The starting design is a 117-residue nanobody that sits against helices and neighboring loops of its target, a bacterial CHY-type domain-containing protein. Every structure and binding outcome described here is computed, and none has been measured.

Target sequence: MERPVVRGAVVDDETRCAHYHGPSDIIAIKFRCCGEFYPCFRCHQDAADHPIERWPIADQEQPAVLCGACGHVLTVRGYLDSSGCPSCSAQFNERCALHHHLYFEPASV

Starting binder sequence: EVQLVESGGGLVQPGRSLTLSCAASGFSSGIIEGGWYRQAPGKQRELVAIILGDVTTYADSVKGRFTISRDNAKNSIYLQMNSLRPEDTALYYCAASFYEDQMKLYWGQGTQVTVSS

Computed backbone of the complex, before any changes:
């Protein structure tokens, strides 16, 4: 399967970027507003001429998170429910929980 | 050892204000990204506010009433809570990441906020 193009300030083949490039910073997000993959919200902010539009709760089955280690694309729900890639077992960065609200609508209160 | 310690909680009347503080110790570089979460009895933990450098974002239920801020010199993040309502009653948790360990999210033990007449 051909790997999606990842935009932004990418620094290696596992989608680390100028903003976040630790060992587990290996995901890219498909942004709902434009359909493009970026490693993080800062890469999107720097390159795009439009604000971020979050994935709504109804769209949690959309394939929107790329594992940069192996090229597997997770659904929103699959990403939020896991600590790592289900295909290659690479660990995702736990800190990125602080970013989820920027990409995905939270579950109802 | 790394610790996040919340303070500033308490019992207040509706319409009043509180300021929560979250102080970090055990790292020399300080907090890089952080947030406040809360959990009411019988509810799941929910986001209240996050601060990611120059980006701040808030849960809809607190927009316009709560303000998150960071003081790098004191290695702390704060939550100013104005116009408090009974539904703001919860255990409030601080979460943060640090330059020395950017792979981990650290959590405080929580501080109780109770809004009741």
């Amino acid at each position: 399967m051909e790997r999606p193009v990842v935009r932004g300030a990418v620094v290696d083949d596992e989608t680390r970027c100028a903003h976040y490039h630790g060992p587990s910073d290996i995901i890219a997000i498909k942004f709902r507003c434009c359909g493009e993959f970026y490693p993080c919200f800062r890469c999107h902010q720097d390159a795009a001429d439009h604000p971020i539009e979050r994935w709504p709760i109804a769209d949690q089955e959309q394939p929107a998170v790329l594992c940069g280690a192996c090229g597997h694309v997770l659904t929103v729900r699959g990403y939020l429910d896991s600590s790592g890639c289900p295909s290659c077992s690479a660990q995702f960065n736990e800190r990125c929980a602080l970013h989820h609200h920027l990409y995905f609508e939270p579950a109802s209160v | 050892e790394v610790q996040l310690v919340e303070s500033g909680g308490g019992l207040v009347q509706p319409g009043r204000s509180l300021t929560l503080s979250c102080a970090a110790s055990g790292f020399s570089s300080g907090i890089i990204e952080g947030g406040w979460y809360r959990q009411a009895p019988g509810k799941q933990r929910e986001l209240v506010a996050i601060i990611l450098g120059d980006v701040t974002t808030y849960a809809d239920s607190v927009k316009g009433r709560f303000t998150i801020s960071r003081d790098n010199a004191k290695n702390s993040i704060y939550l100013q809570m104005n116009s408090l309502r009974p539904e703001d009653t919860a255990l409030y948790y601080c979460a943060a990441s640090f330059y020395e360990d950017q792979m981990k999210l650290y959590w405080g033990q929580g501080t109780q906020v109770t809004v009741s007449s």

Residues are numbered sequentially along each chain, not by an antibody scheme. In the binder's CDR1, Glu33 forms salt bridges with target Arg42 and Arg95 and hydrogen bonds with Tyr20 and His99. In CDR2, Ile50, Leu52 and Val55 cover a patch around target Phe41, Leu98 and Leu102, while framework Tyr37 and Leu47 rest on target Leu98 and His101. CDR3 runs along target Asn93 to Arg95, with Met103 reaching the target's Gly22 to Ser24 loop and Leu105 lying against target Glu94 and Leu98.

## Candidate 1

How is I32F+G34A predicted to change binding? It erodes it. Binder Phe32 reaches target Arg95, where isoleucine had no steady partner, and Ala34, like glycine, only grazes target Leu98. However, the binder shifts. Despite some new contacts, Glu33 loses its salt bridge to target Arg42, and Leu52 leaves target Phe41 and His99. Those losses may outweigh the gains, and the starting design stays.

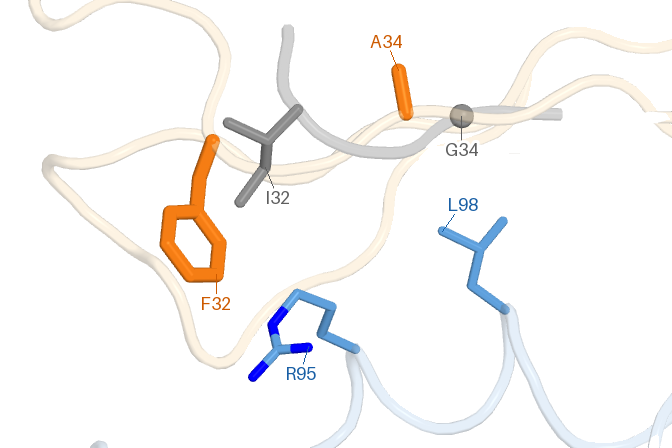
I32F+G34A beside target Arg95 and Leu98, with old side chains in gray, new ones in orange and target residues in blue. In every panel, a dashed line is a polar contact in that particular model; a bond that most other predictions lack is treated as absent in the text.

## Candidate 2

True or false: G35A+S97N is predicted to bind less tightly than the best design so far. True. Binder Gly35 originally brushes target Leu98, and Ser97 rests against target Arg95. With both enlarged, the binder has no reliable placement. Crowding is possible, but there are no new contacts to confirm it.

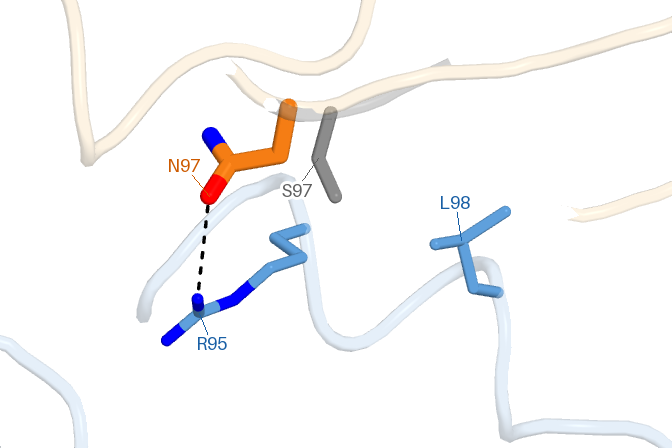
S97N with target Arg95 and Leu98.

## Candidate 3

Is L105H harmful or helpful to the modelled complex? Very harmful. Binder Leu105 lies against target Glu94 and Leu98, and with histidine there the binder cannot be placed with confidence. A rigid, polar ring is probably a poor substitute for an aliphatic side chain beside the target's leucine.

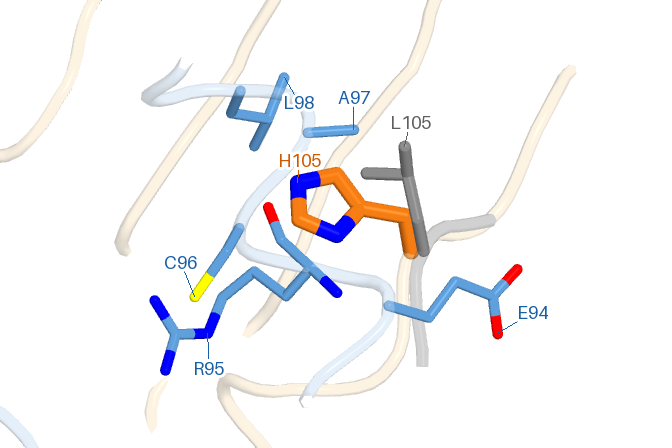
L105H laid onto the earlier design's pose, beside target Glu94 through Leu98.

## Candidate 4

Y58H+Q102W+M103Q would impair recognition of the target: is that true? No, predicted recognition stays about steady. Binder Trp102 keeps the backbone hydrogen bonds to target Asn93 and Arg95 and adds contact with His21 and Gly22. Gln103 trades much of methionine's packing for hydrogen bonds to target Ser24 and Asn93, while His58 loses a faint contact with target His101. The exchanges appear to balance, and none is kept.

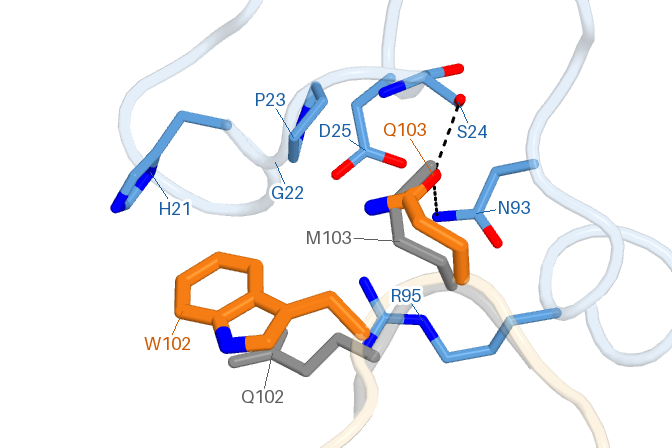
Q102W+M103Q with target His21 through Asp25, Asn93 and Arg95.

## Candidate 5

Would L52Y+Q102L hurt the binder's grip? Yes, predicted binding weakens sharply, and no dependable pose remains. Binder Leu52 had fitted against target Phe41, His99 and Leu102, whereas Gln102 made backbone hydrogen bonds. That makes the bulky tyrosine the likelier culprit, though the pair does not isolate it.

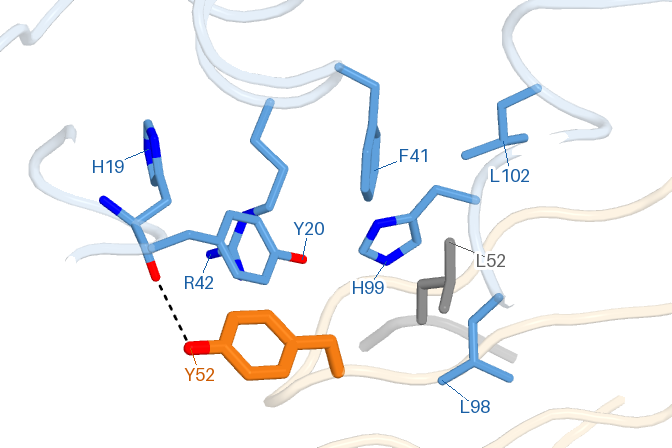
L52Y among target residues including Phe41, Arg42, His99 and Leu102.

## Candidate 6

What is the computed verdict on E33W: tighter, looser or the same? Much looser. Binder Glu33 pairs with target Arg42 and Arg95 and hydrogen-bonds to Tyr20 and His99. The variant finds no convincing placement, probably because tryptophan removes the complementary charge and forces a large ring into this polar cluster.

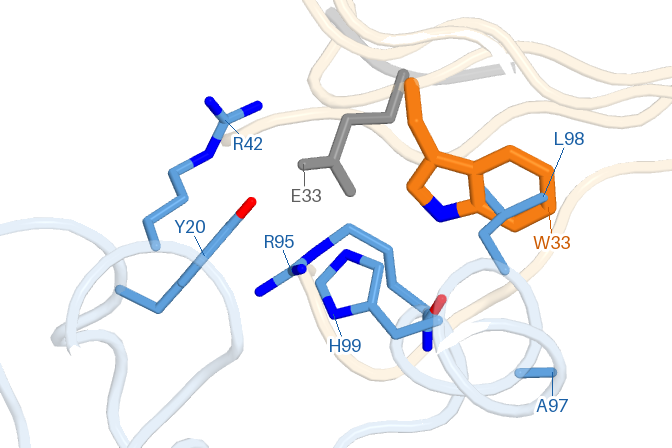
E33W laid onto the earlier design's pose, near target Tyr20, Arg42, Arg95 and His99.

## Candidate 7

What does I50A+M103D do to predicted binding? It boosts it. Binder Asp103 gives up some of methionine's packing but hydrogen-bonds to target Asn93 and the Ser24 backbone, despite the like charge of target Asp25 nearby. Ala50 keeps target Leu98 and loses Leu102. Elsewhere, binder Leu47 and Leu52 reach target Leu98, and Asp60 forms a salt bridge with target Arg54. Neither change can take sole credit, and both carry forward.

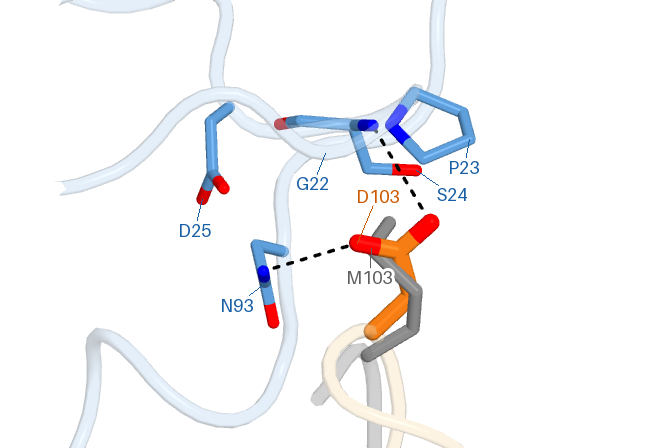
M103D with target Gly22 through Asp25 and Asn93.

## Candidate 8

True or false: L52E+D54Y+D103W is expected to bind less tightly than the best design so far. True. Binder Glu52 abandons leucine's contacts with target Leu98, His99 and Leu102 for Tyr20, Arg42 and Arg95, while Glu33 loses its hydrogen bond to target Tyr20. Tyr54 finds no steady partner, and Trp103 replaces aspartate's hydrogen bonds with packing and a backbone bond to target Glu94. The new contacts apparently fail to repay the old.

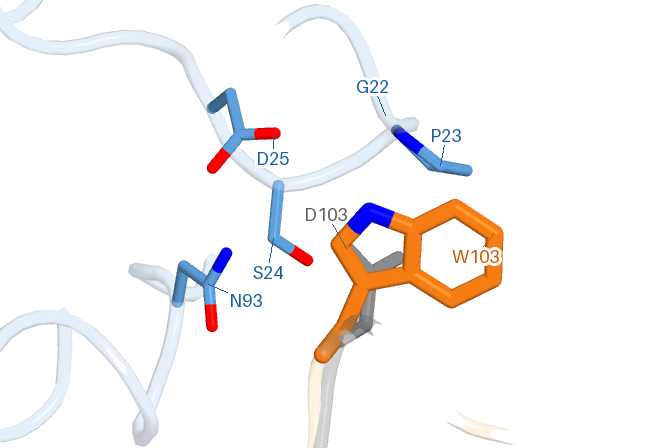
D103W with target Gly22 through Asp25 and Asn93.

## Candidate 9

Does D54W+D103I+L105Y help or harm the predicted complex? It harms it greatly. Binder Asp54 had only skimmed target Arg42, but Asp103 bonded to target Ser24 and Asn93, and Leu105 fitted against target Glu94, Arg95 and Leu98. Tyrosine may be too large for that last site, although the pose is too uncertain to assign blame.

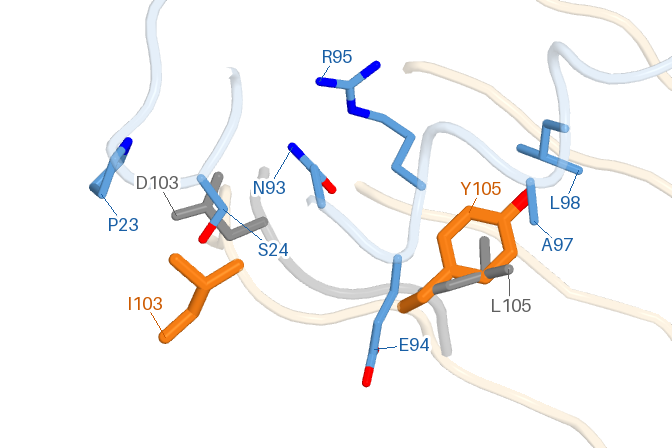
D103I+L105Y laid onto the earlier design's pose, near target Ser24, Asn93, Glu94 and Leu98.

## Candidate 10

Is it true that G35V+L52F+S97Y would impair recognition? Yes, severely, according to the prediction. Binder Gly35 and Leu52 lie by target Leu98, and Ser97 by target Arg95. Each change adds bulk near the middle of the interface, so overfilling is a reasonable guess, but no trustworthy pose emerges to show it.

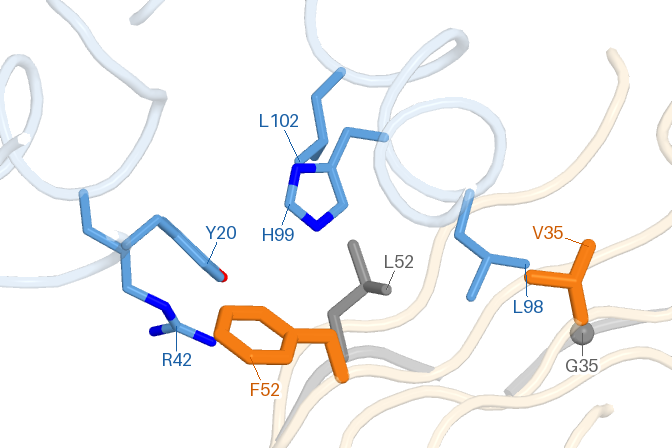
G35V+L52F laid onto the earlier design's pose, near target Tyr20, Arg42, Leu98, His99 and Leu102.

## Candidate 11

Would L52E alone hurt the binder's grip? Yes, modelled binding weakens. Binder Glu52 gains salt bridges to target Arg42 and Arg95 and a hydrogen bond to Tyr20, but surrenders leucine's packing against target Leu98, His99 and Leu102. Binder Glu33 also loses its own bond to target Tyr20. The added glutamate seems to compete for partners already served while uncovering nonpolar surface.

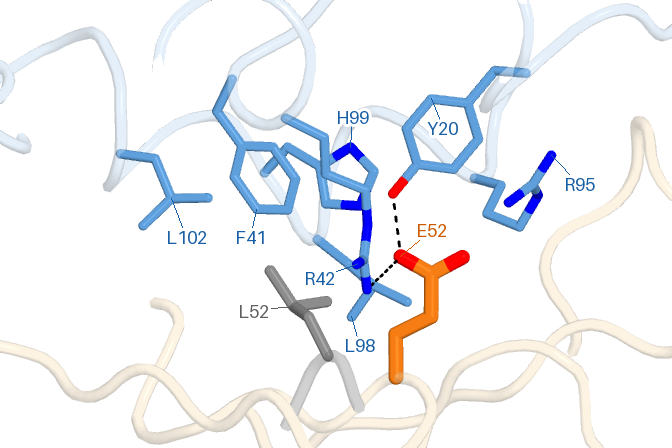
L52E among target residues including Tyr20, Arg42, Arg95 and Leu98.

## Candidate 12

Is predicted binding tighter, looser or the same with S97T+K104R+L105I? Looser. Binder Thr97 still meets target Arg95, and Arg104 loses only marginal contacts. Ile105 retains leucine's packing partners but lacks its backbone hydrogen bond to target Glu94. Threonine and isoleucine both branch close to the backbone, which might disturb the fit of CDR3, though their effects are not separated.

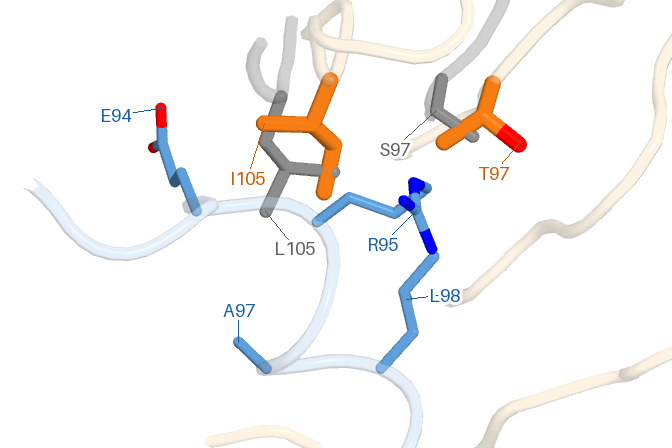
S97T+L105I with target Glu94, Arg95, Ala97 and Leu98.

## Candidate 13

How does Y58F alter computed binding? It leaves it about as it is. Either ring at binder position 58 makes only glancing contact with target His101, so the hydroxyl appears to contribute little. Tyr58 stays.

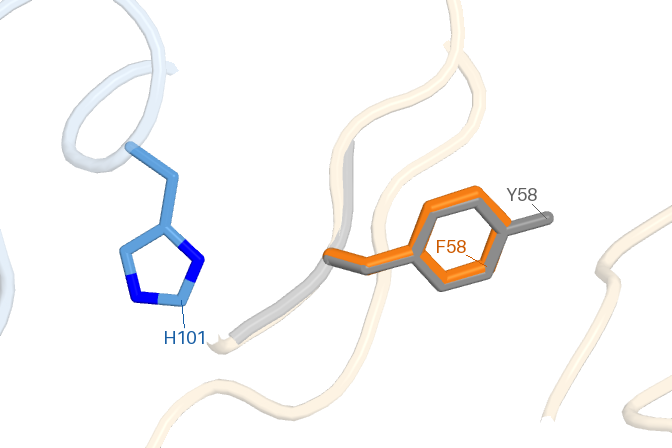
Y58F beside target His101.

## Candidate 14

True or false: I32F alone is predicted to bind less tightly than the best design so far. False; the prediction is tighter binding. Binder Ile32 has no steady contact, whereas Phe32 lies against target Tyr20 and Arg95, and its flat ring plausibly suits both the aromatic neighbor and the arginine. Binder Asp54 also gains a salt bridge to target Arg42, although Gln102 loses its backbone bond to target Asn93. Phe32 is kept. The contrast with candidate 1 suggests that its benefit depends on the surrounding residues.

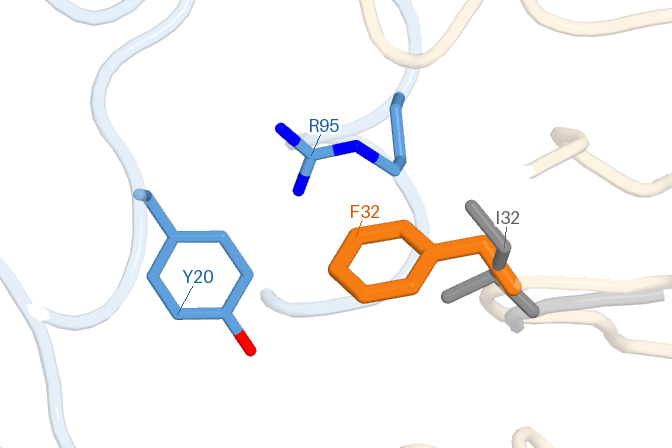
I32F with target Tyr20 and Arg95.

## Candidate 15

Is T57S+D103M harmful or helpful? Neither; it is predicted to be roughly neutral. Binder Ser57 retains little of threonine's contact with target Leu102. Met103 exchanges hydrogen bonds to target Ser24 and Asn93 for broader packing along the target loop and a backbone bond to Glu94. Polar and nonpolar contacts may be of similar value there. Neither change is adopted in this step.

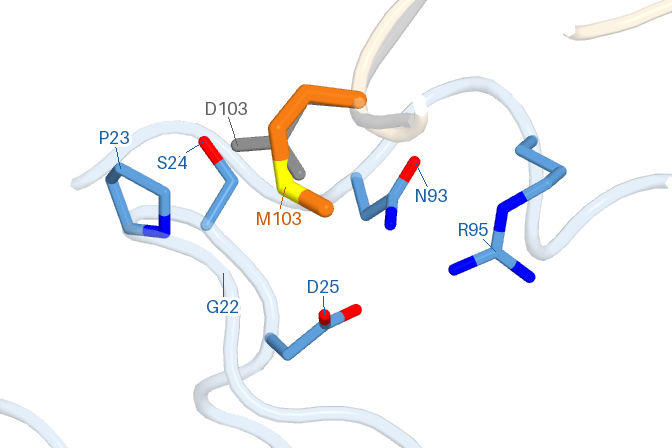
D103M with target Gly22 through Asp25, Asn93 and Arg95.

## Candidate 16

G34A+A50I+T57S would impair recognition: true? Not true; predicted recognition improves. Binder Ile50 reaches target Leu102 as well as Leu98, while Ser57 trades threonine's contact with target Leu102 for a hydrogen bond to His101. Binder Tyr58 adds a backbone bond to that histidine, and Glu33 regains its salt bridge to target Arg42, though some packing is lost elsewhere. Ala34 still only grazes target Leu98. Isoleucine may cover the surface that serine vacates, but the gain belongs to the combination, and all three changes carry forward.

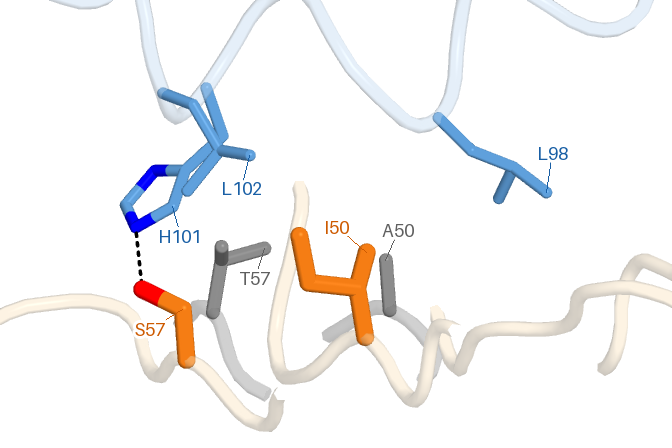
A50I+T57S with target Leu98, His101 and Leu102.

## Candidate 17

Would S57N hurt the binder's grip? No, binding is expected to hold steady. Binder Asn57 preserves the hydrogen bond to target His101 and adds packing against His101 and Leu102, without evident benefit. Either small polar side chain seems adequate, and Ser57 stays.

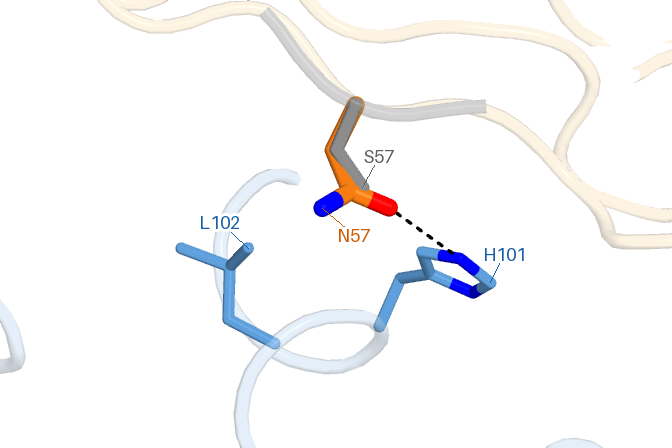
S57N beside target His101 and Leu102.

## Candidate 18

What is the prediction for F32L+I50A+K104R: tighter, looser or the same? Looser. Binder Leu32 keeps target Arg95 but loses Tyr20, Ala50 no longer reaches target Leu102, and Arg104 remains peripheral. The hydrogen bonds from binder Ser57 and Tyr58 to target His101 also disappear. Together these losses probably outweigh the packing gained elsewhere.

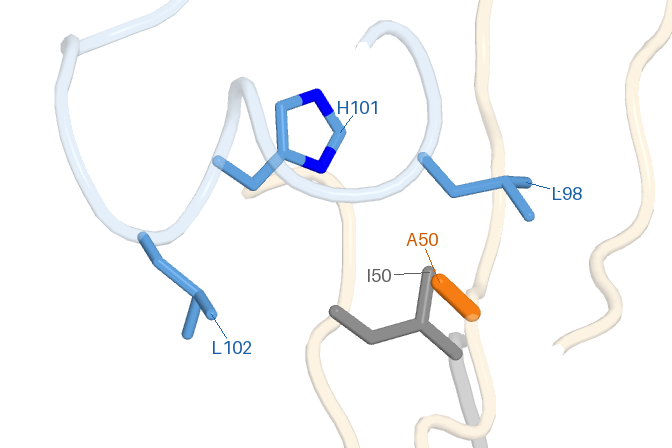
I50A with target Leu98, His101 and Leu102.

## Candidate 19

How does G53V+Y58V+Q102L affect modelled binding? It erodes it. Binder Val58 and Leu102 preserve backbone bonds to target His101 and Arg95, respectively, and the latter adds one to Asn93. Val53 has no steady contact, however, and its neighbor Leu52 loses both its backbone bond to target Arg42 and its contact with Leu98. Binder Glu33 also loses its salt bridge to that arginine. Glycine may allow a CDR2 shape that valine resists, although G53V is not tested alone.

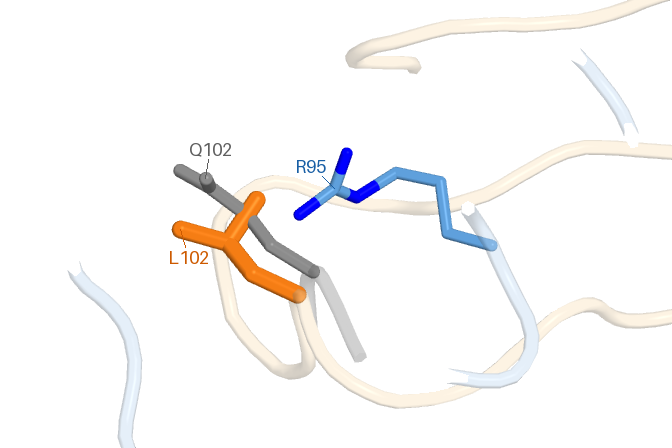
Q102L beside target Arg95.

## What the predictions favor

The best design overall is candidate 16, which differs from the start by I32F+G34A+T57S+M103D. It is predicted to bind far better than the starting design, with moderate confidence in the modelled interface.

Final binder sequence: EVQLVESGGGLVQPGRSLTLSCAASGFSSGIFEAGWYRQAPGKQRELVAIILGDVTSYADSVKGRFTISRDNAKNSIYLQMNSLRPEDTALYYCAASFYEDQDKLYWGQGTQVTVSS

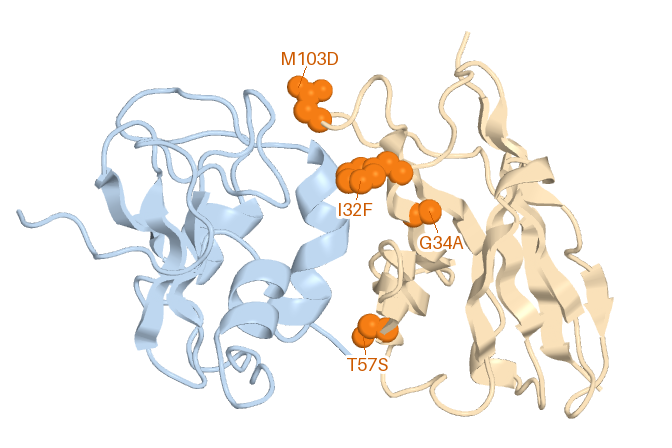
The whole final complex, with the target in pale blue, the binder in pale orange and the side chains that differ from the start as orange spheres.

The predictions favor a binder with glutamate at position 33, facing target Arg42, Arg95, Tyr20 and His99, and an aromatic Phe32 beside it against target Tyr20 and Arg95. Around target Leu98, they favor medium-sized aliphatic side chains: binder Leu52, Leu105 and, in the final combination, Ile50. A small polar residue at binder position 57, serine or asparagine, suits target His101. Binder position 103 looks more tolerant, with aspartate, methionine and glutamine each appearing in combinations that hold their ground, while positions 58 and 102 contribute mainly through the backbone.

The clearest things to avoid in the binder are tryptophan in place of Glu33, histidine at 105 and a competing acid at 52. On the weaker evidence of combined changes, the predictions also favor keeping positions 35, 53 and 97 small and keeping large aromatic rings out of 52 and 105.